The target is an RlpA-like protein with a double-psi beta-barrel domain, from Helotiales, and the binder is a nanobody.

Target sequence: MTYYEAGLGACGLTNNGTTDKVVALPHVLMGPLSNTNPYCGKTITIKCPSTGKTTTATVVDKCMGCNDYAIDLSNAAFLDLDELAIGRTNATWWFN

Starting nanobody: EVQLVESGGGLVQAGGSLRLSCVASGIGASTDNMAWYRQPPGNERDWVATIFRESLLYADSVKGRFTVSRDNAKNTLYLQMNSLEPEDTATYYCWDIRREIWGQGTLVTVSS

Predicted structure:
Amino acid sequence: MTYYEAGLGACGLTNNGTTDKVVALPHVLMGPLSNTNPYCGKTITIKCPSTGKTTTATVVDKCMGCNDYAIDLSNAAFLDLDELAIGRTNATWWFN
Amino acid sequence: EVQLVESGGGLVQAGGSLRLSCVASGIGASTDNMAWYRQPPGNERDWVATIFRESLLYADSVKGRFTVSRDNAKNTLYLQMNSLEPEDTATYYCWDIRREIWGQGTLVTVSS
Repeated sequence: MTYYEAGLGACGLTNNGTTDKVVALPHVLMGPLSNTNPYCGKTITIKCPSTGKTTTATVVDKCMGCNDYAIDLSNAAFLDLDELAIGRTNATWWFN
Repeated sequence: EVQLVESGGGLVQAGGSLRLSCVASGIGASTDNMAWYRQPPGNERDWVATIFRESLLYADSVKGRFTVSRDNAKNTLYLQMNSLEPEDTATYYCWDIRREIWGQGTLVTVSS
């Protein structure tokens, strides 16, 4: 998992990444549709194995730079799991 | 060189059932993370269901009527469609999430 500056996302919503627990999912998962993405508004649970912490986040964006199934979290969601200084760490996550 | 081939489509009356199959073949073929989409006649392709890791996701329009499953030993993805409605008429496609490839599709026609 990484973090990003949340704002206007692919789901057509604008989020404040300091307060909103939101996530951008990898582009391969979000899929090929040119219309409203079906994963928008779904929630996931994220577990950080290194800290043992968990949080939830709402899907609001597509991560074009995410390899495989990596996710990109708002600062609010990432901070529930680890320090921003780490930049990138492992995550296990699943749809609720 | 993975290929996806859907089958099991046909003509069915409203309230009926069908089971679609999607066979993945070729070197490196798998059914780990897959989705079903459909394209109604004259409309855009819509999402139907996803199997991703241990999660099963369904479009609201098919929840409770459709069930996705897989048999990894046969590299086959299934879609069980029950209580079919005329609005379910479409060409159904399987999608390999990681490889970003489509099958050729199988036509389902639901008559009233």

Everything said here about structures, contacts and rankings is computed by a structure prediction model, not measured, and real binding may turn out differently.

## N to D at position 33, with I to V at position 97

Residues are numbered sequentially along each chain, not by an antibody scheme. N33 sits in the binder's CDR1, where it hydrogen-bonds to the target's Y69 and packs against it. I97, in CDR3, rests on the target's L29. This variant changes both: N to D at position 33 and I to V at position 97.

It ranks level with the starting design, which stays the best design so far. D33 keeps both contacts with Y69, and V97 now touches V28, L29 and Y69. Each edit is mild: D is close to N in size and still polar, and V is still greasy, which probably explains why so little changes.

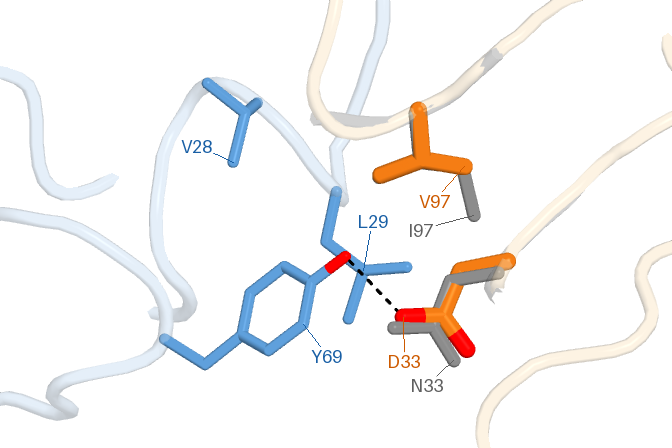
The edits N33D and I97V, with the old side chains in gray, the new ones in orange and the target's V28, L29 and Y69 in blue. Each close-up shows one of several predicted models, with close polar atoms joined by dashes; the discussion ignores those that don't recur across predictions.

## S to D at position 55

S55 is in CDR2, facing the target's strand at W93 to F95. Its side chain hydrogen-bonds to the backbone of F95, and it also packs on that residue. The edit is S to D at position 55.

The variant ranks higher, and becomes the best design so far. D55 keeps the hydrogen bond to the F95 backbone and adds packing on W94. Nearby, the binder's R53 now packs on Y69 as well, while F52 loses its contact with F95. The likely reason for the gain is size: D is larger than S, still polar, and covers more of the strand.

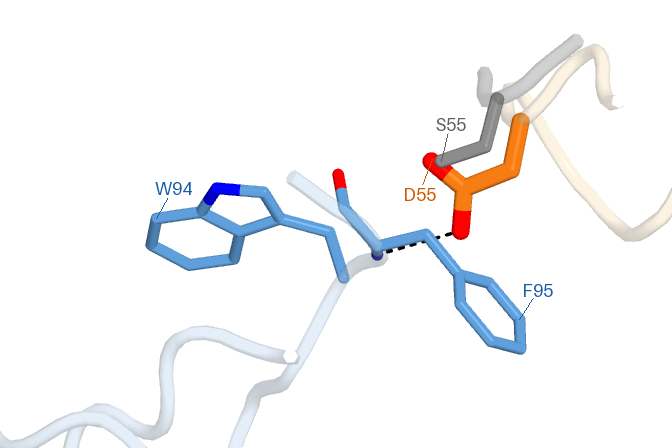
The edit S55D beside the target's W94 and F95.

## N to S at position 33, with R to H at position 53

Here N33 becomes S and, in CDR2, R53 becomes H. N33 hydrogen-bonds to the target's Y69. R53 packs on Y69 and W93, and its side chain hydrogen-bonds to the backbone of W93.

The variant ranks far lower, so the S55D design carries on. The model no longer settles on a placement for the binder, which leaves no new contacts to read. Both new side chains are smaller than the ones they replace, and may fall short of Y69 and W93. The two edits came together, so the loss can't be divided between them.

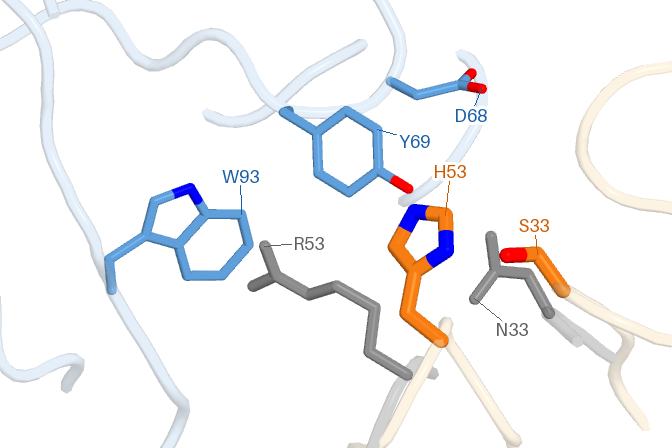
The edits N33S and R53H, with the target's D68, Y69 and W93.

## D to T at position 55, with W to L at position 95

This variant edits D55, newly in place, to T, and W95 in CDR3 to L. D55 packs on the target's W94 and F95 and bonds to the F95 backbone. W95 lies against the target's P32.

By the score it is far inferior, and the best design so far is unchanged. Again the predicted placement is too uncertain to interpret. L is smaller than W and has no aromatic ring to set against a proline, so it may cover P32 poorly, but this pair alone doesn't show which edit does the damage.

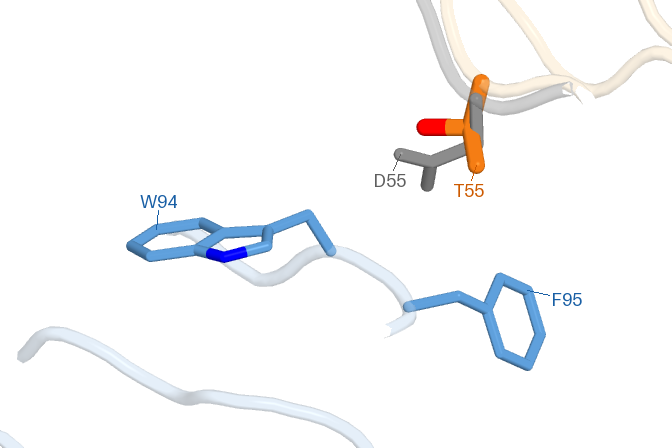
The edit D55T, one of this variant's two, beside the target's W94 and F95.

## E to D at position 100

E100, near the end of CDR3, packs on the target's V28. The edit is E to D at position 100, which keeps the negative charge and shortens the side chain.

The variant ranks far lower and is not carried forward. The model gives no dependable arrangement of the two chains. Since the charge is the same, the lost length is the natural suspect, though a single contact with V28 hardly explains so large a drop.

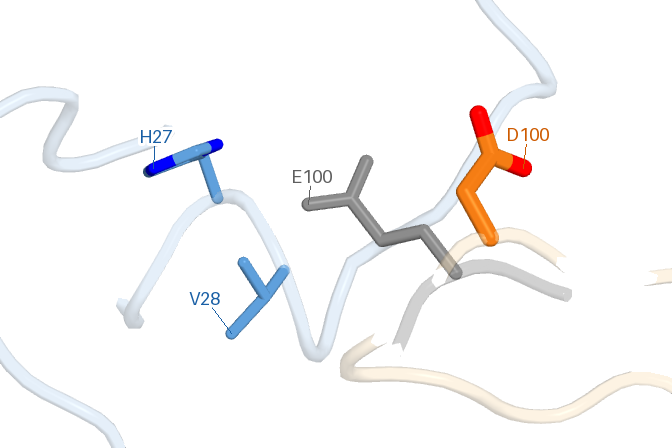
The edit E100D near the target's H27 and V28.

## D to T at position 55

Now D55 goes to T on its own. As before, the old residue packs on W94 and F95 of the target and holds the backbone of F95 with a hydrogen bond.

The variant is inferior by the score, plainly but not drastically, and the best design so far keeps its D. T55 still packs on F95, but the hydrogen bond and the W94 contact are gone. Elsewhere F52 regains F95, while Y37 loses P32 and E44 loses a hydrogen bond to the target's N35. T is uncharged and a little smaller than D, which probably suits this spot less well. Because the drop is milder than when W95 changed too, the W95 edit probably added to the earlier loss.

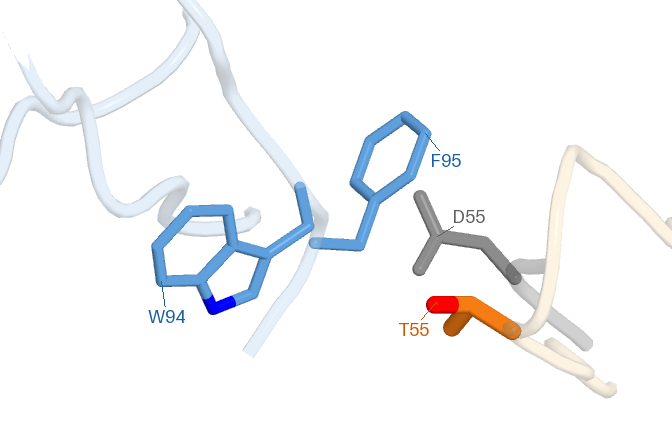
The edit D55T on its own, with the target's W94 and F95.

## R to A at position 53, with L to E at position 57

Two CDR2 residues change: R53 to A and L57 to E. R53 packs on the target's Y69 and W93 and bonds to the W93 backbone. L57 packs on Y39 and F95.

The variant ranks far lower, and the best design so far stands. No trustworthy pose comes out. A is too small to replace what R53 does, and E puts a charge where a greasy side chain had met two aromatic residues. Either could hurt, and this variant doesn't separate them.

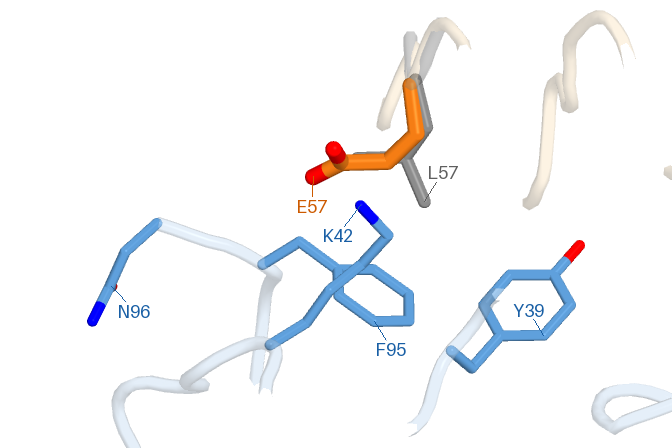
The edit L57E laid onto the earlier design's pose, with the target's Y39, K42, F95 and N96.

## I to R at position 97

I97, in CDR3, now packs on both V28 and L29 of the target. The edit is I to R at position 97.

By the score this variant is far inferior, and it is dropped. The model can't place the binder with any certainty. The probable cause is a mismatch in polarity: R is long and positively charged, while V28 and L29 offer a greasy surface.

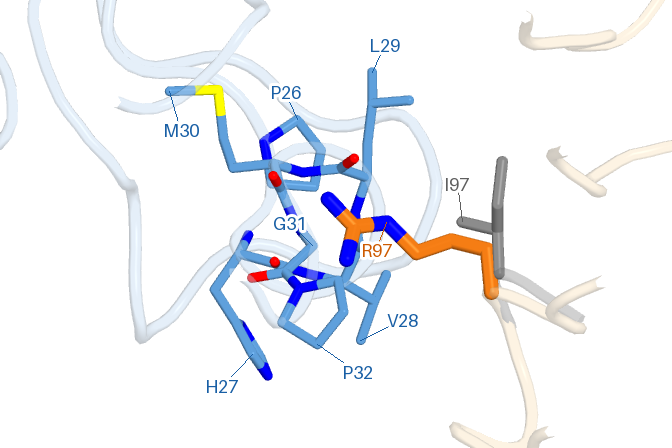
The edit I97R laid onto the earlier design's pose, with the target's residues from P26 to P32.

## N to D at position 33

The first edit at position 33 returns, this time alone and on the design carrying D55. N33 hydrogen-bonds to the target's Y69.

The variant ranks about equal to the best design so far, which therefore stays as it is. D33 keeps the hydrogen bond and also packs on Y69. Three other contacts appear: F52 on F95, and both I97 and R98 on Y69. These extra contacts bring no clear gain in rank. D and N are alike in size and both polar, which fits a near-even result.

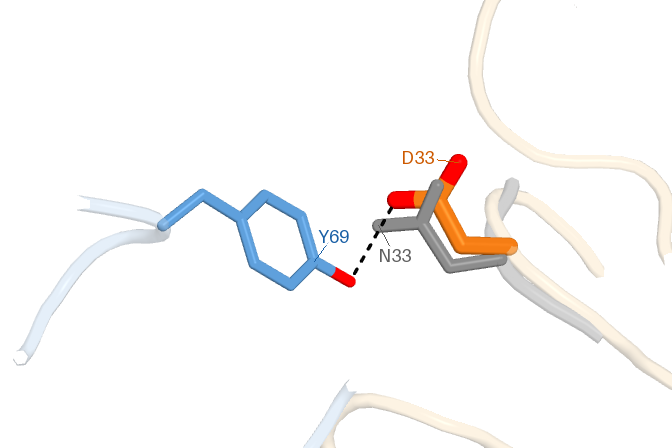
The edit N33D beside the target's Y69.

## R to F at position 53

R53 packs on the target's Y69 and W93, with its side chain hydrogen-bonded to the backbone of W93. The edit is R to F at position 53.

The variant ranks lower, by a plain margin, and R53 stays. F53 still packs on Y69 but loses W93 altogether, hydrogen bond included. N33 gains packing on Y69 and F52 gains F95, without making up the difference. F can stack against aromatic residues, but its side chain can't form a hydrogen bond, and that is probably what is missed.

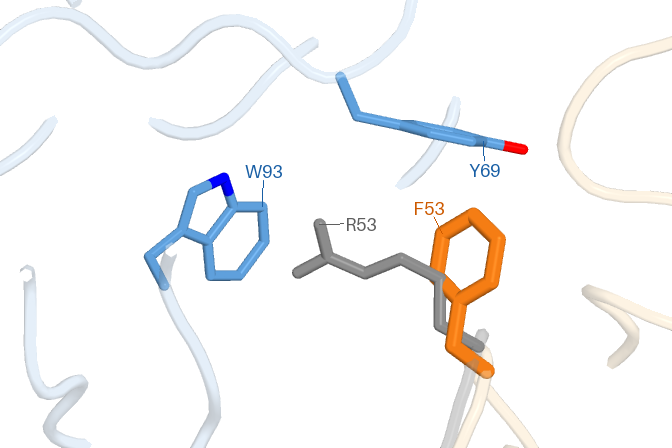
The edit R53F with the target's Y69 and W93.

## N to D at position 33, with F to Y at position 52

This variant combines N to D at position 33 with F to Y at position 52. N33 hydrogen-bonds to the target's Y69. F52, in the middle of CDR2, packs on L29, Y69 and W93.

It is superior by the score and becomes the best design so far, so both D33 and Y52 carry forward. D33 bonds to Y69 and packs on it. Y52 touches the same three residues as F52 did, and T50 loses its packing on Y39. As N33D alone ranked level, the F52Y edit, or its pairing with D33, is the likelier source of the gain. The contacts don't show why: Y keeps the aromatic ring and adds a polar hydroxyl, but no new bond from it appears.

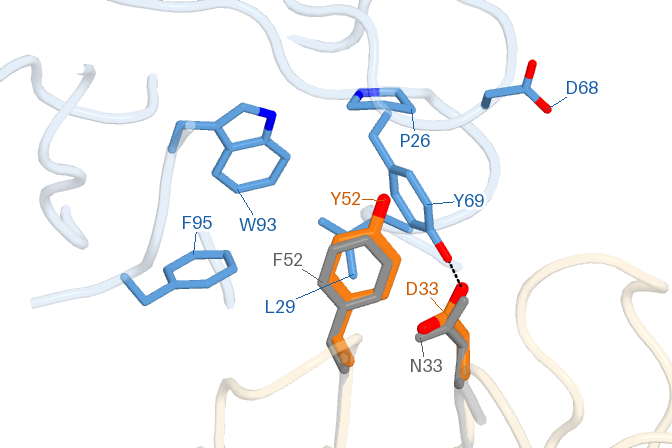
The edits N33D and F52Y, with the target's P26, L29, D68, Y69, W93 and F95.

## L to Y at position 57

L57 packs on the target's Y39 and F95. The edit is L to Y at position 57, which swaps a mid-sized greasy side chain for a larger aromatic one.

The variant ranks far lower, and L57 is kept. The predicted complex loses its definition, so there is no new contact to describe. Y is bulkier than L and carries a polar hydroxyl. Either feature may be unwelcome here, despite the aromatic neighbors.

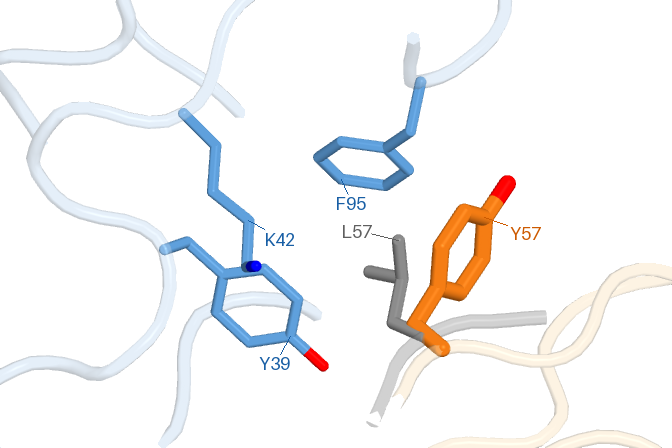
The edit L57Y near the target's Y39, K42 and F95.

## I to S at position 97

I97 still covers V28 and L29 on the target. The edit is I to S at position 97.

By the score the variant is far inferior, and the best design so far is unchanged. S97 has only a faint contact with V28, and the whole binder shifts. D33 and Y52 now pack on V28, and Y52 bonds to the backbone of D68. In exchange, D33 loses its hydrogen bond to Y69, E44 its bond to N35, and W47 its packing on K42. S is small and polar, so it probably can't fill the greasy contact that I97 provides.

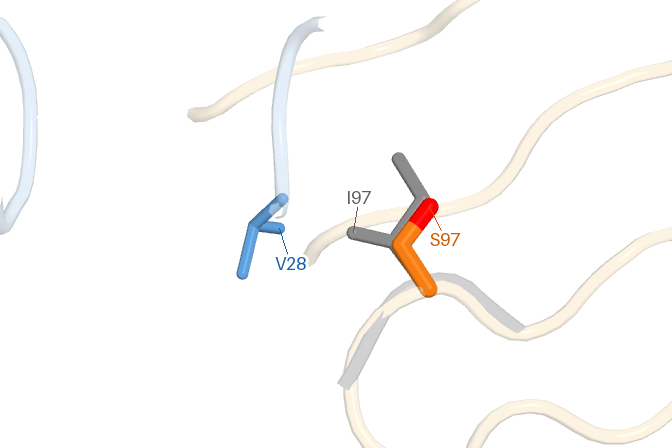
The edit I97S beside the target's V28, with the old binder laid onto the new pose.

## E to D at position 100, on the newer design

The E to D edit at position 100 comes back, now on the design with D33, Y52 and D55. E100 packs on the target's V28, as it did before.

The variant again ranks far lower, and E100 remains. Once more the model finds no reliable placement. The same edit fares the same way on two designs, which strengthens the case that the longer side chain matters, even if the V28 contact alone doesn't account for the size of the loss.

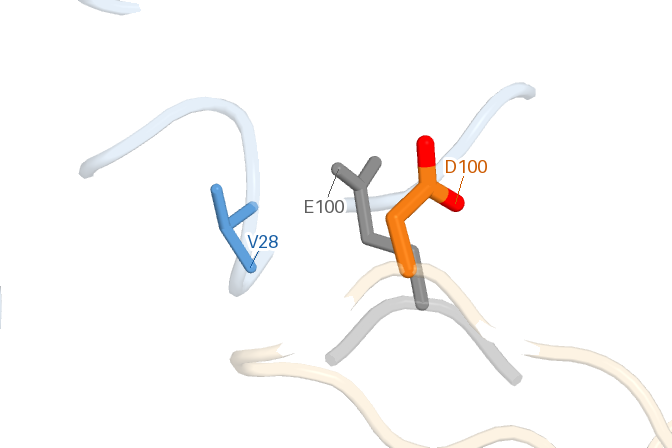
The edit E100D on the newer design, with the target's V28.

## R to I at position 53

R53 has the same role as before, packing on the target's Y69 and W93 and bonding to the W93 backbone. The edit is R to I at position 53.

The variant ranks far lower and is set aside. The modelled complex is too uncertain to yield contacts. I is greasy and uncharged, and its side chain can't form the hydrogen bond R53 makes. It also lacks the aromatic ring of F, which may be why it fares worse than F did.

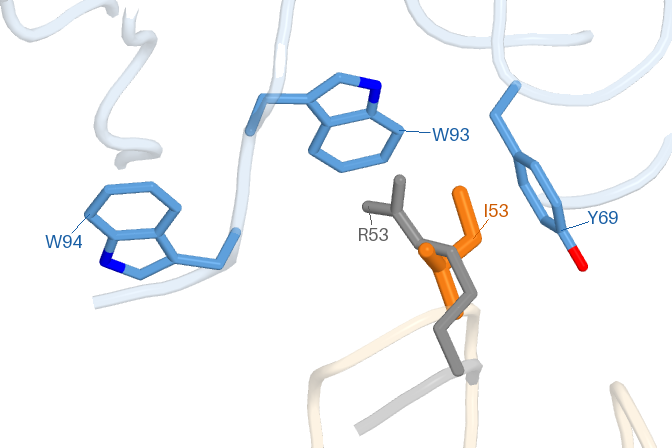
The edit R53I laid onto the earlier design's pose, with the target's Y69, W93 and W94.

## R to P at position 98

R98, in CDR3, forms a salt bridge with the target's D68 and a hydrogen bond to Y69. The edit is R to P at position 98, which removes the charge and the means of making either bond.

The variant ranks higher and becomes the best design so far. P98 makes only slight contact with V28, so on paper the interface has lost two bonds. The contacts don't explain the gain. Proline does stiffen a backbone, which might help the loop, but nothing here tests that idea.

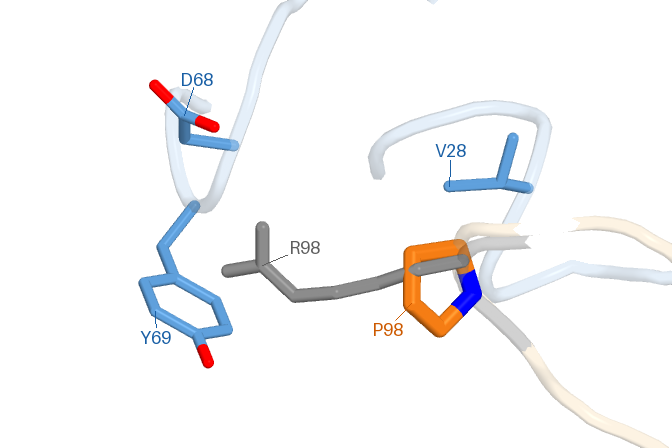
The edit R98P with the target's V28, D68 and Y69.

## L to S at position 57

L57 packs on the target's Y39 and F95. The edit is L to S at position 57.

The variant is far inferior by the score, and L57 stays. S57 grazes F95 and no longer reaches Y39. Being small and polar, S probably leaves this greasy contact unfilled.

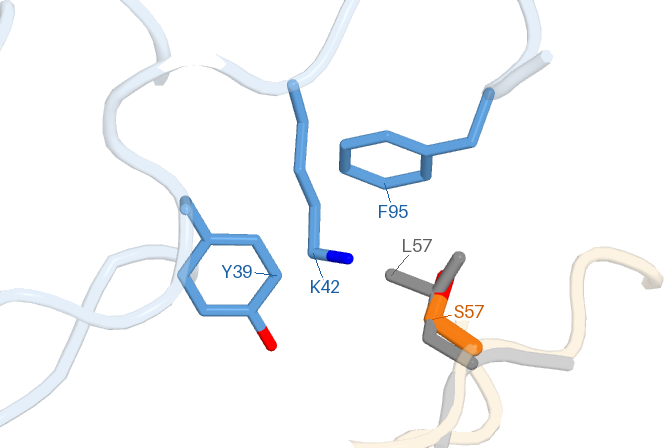
The edit L57S near the target's Y39, K42 and F95.

## W to M at position 95, with I to V at position 97

Both edits are in CDR3: W95, which packs on the target's P32, becomes M, and I97, which packs on V28 and L29, becomes V.

The variant ranks far lower, so the R98P design remains the best. The model offers no firm pose. I97V did no harm beside N33D on the starting design, which points toward W95M, where a flat aromatic ring gives way to a slimmer, flexible chain. The backgrounds differ, however, so this is only a leaning.

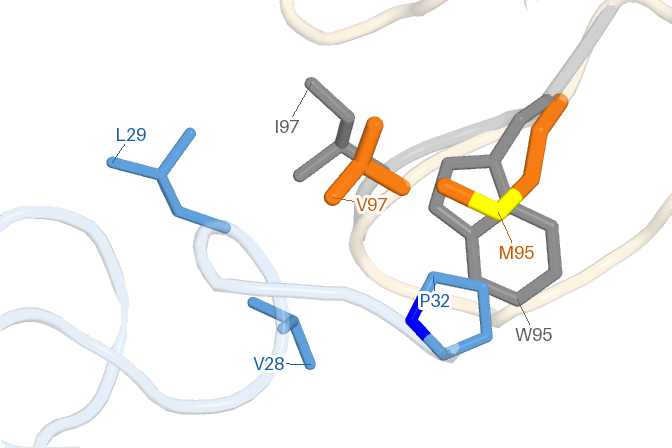
The edits W95M and I97V laid onto the earlier design's pose, with the target's V28, L29 and P32.

## The best design overall

The best design is the one reached with R98P. It differs from the start at four positions, N33D, F52Y, S55D and R98P, and ranks far higher than the start, with a confidently predicted interface.

Final design: EVQLVESGGGLVQAGGSLRLSCVASGIGASTDDMAWYRQPPGNERDWVATIYREDLLYADSVKGRFTVSRDNAKNTLYLQMNSLEPEDTATYYCWDIPREIWGQGTLVTVSS

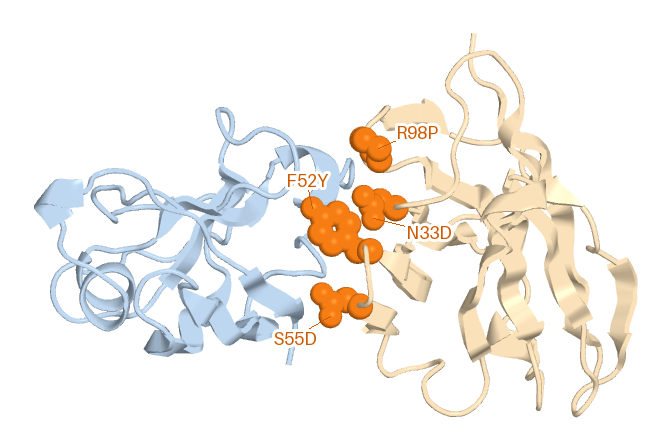
The whole final complex, with the target in pale blue, the binder in pale orange and the side chains that differ from the start as orange spheres.

## What this target wants from a binder

The predictions favor a CDR2 that lies along the target's W93 to F95 strand and reaches Y39 and Y69. Position 53 wants R, which combines packing with a hydrogen bond to the W93 backbone. F costs rank there and I costs much more, while H and A appeared only in failing pairs. Position 55 favors D over both S and T. Position 57 wants L: Y and S both rank far lower, and E did so alongside another edit. Position 52 wants an aromatic side chain, with Y probably better than F, though that edit was never tried alone.

In CDR3, position 97 needs a greasy side chain against V28 and L29. I is the safe choice, V is tolerated in one setting, and R and S are best avoided. Position 100 wants the full length of E, not D. W at position 95 seems worth keeping against P32, although both replacements came with other edits. In CDR1, N and D serve about equally well at position 33 for bonding to Y69.

Position 98 carries a caution: the predictions favor P over an R that made a salt bridge, so counting bonds isn't a sure guide to rank. T50 and W47 also touch the target, at Y39 and at P38 and K42, but were never edited, so their importance remains untested.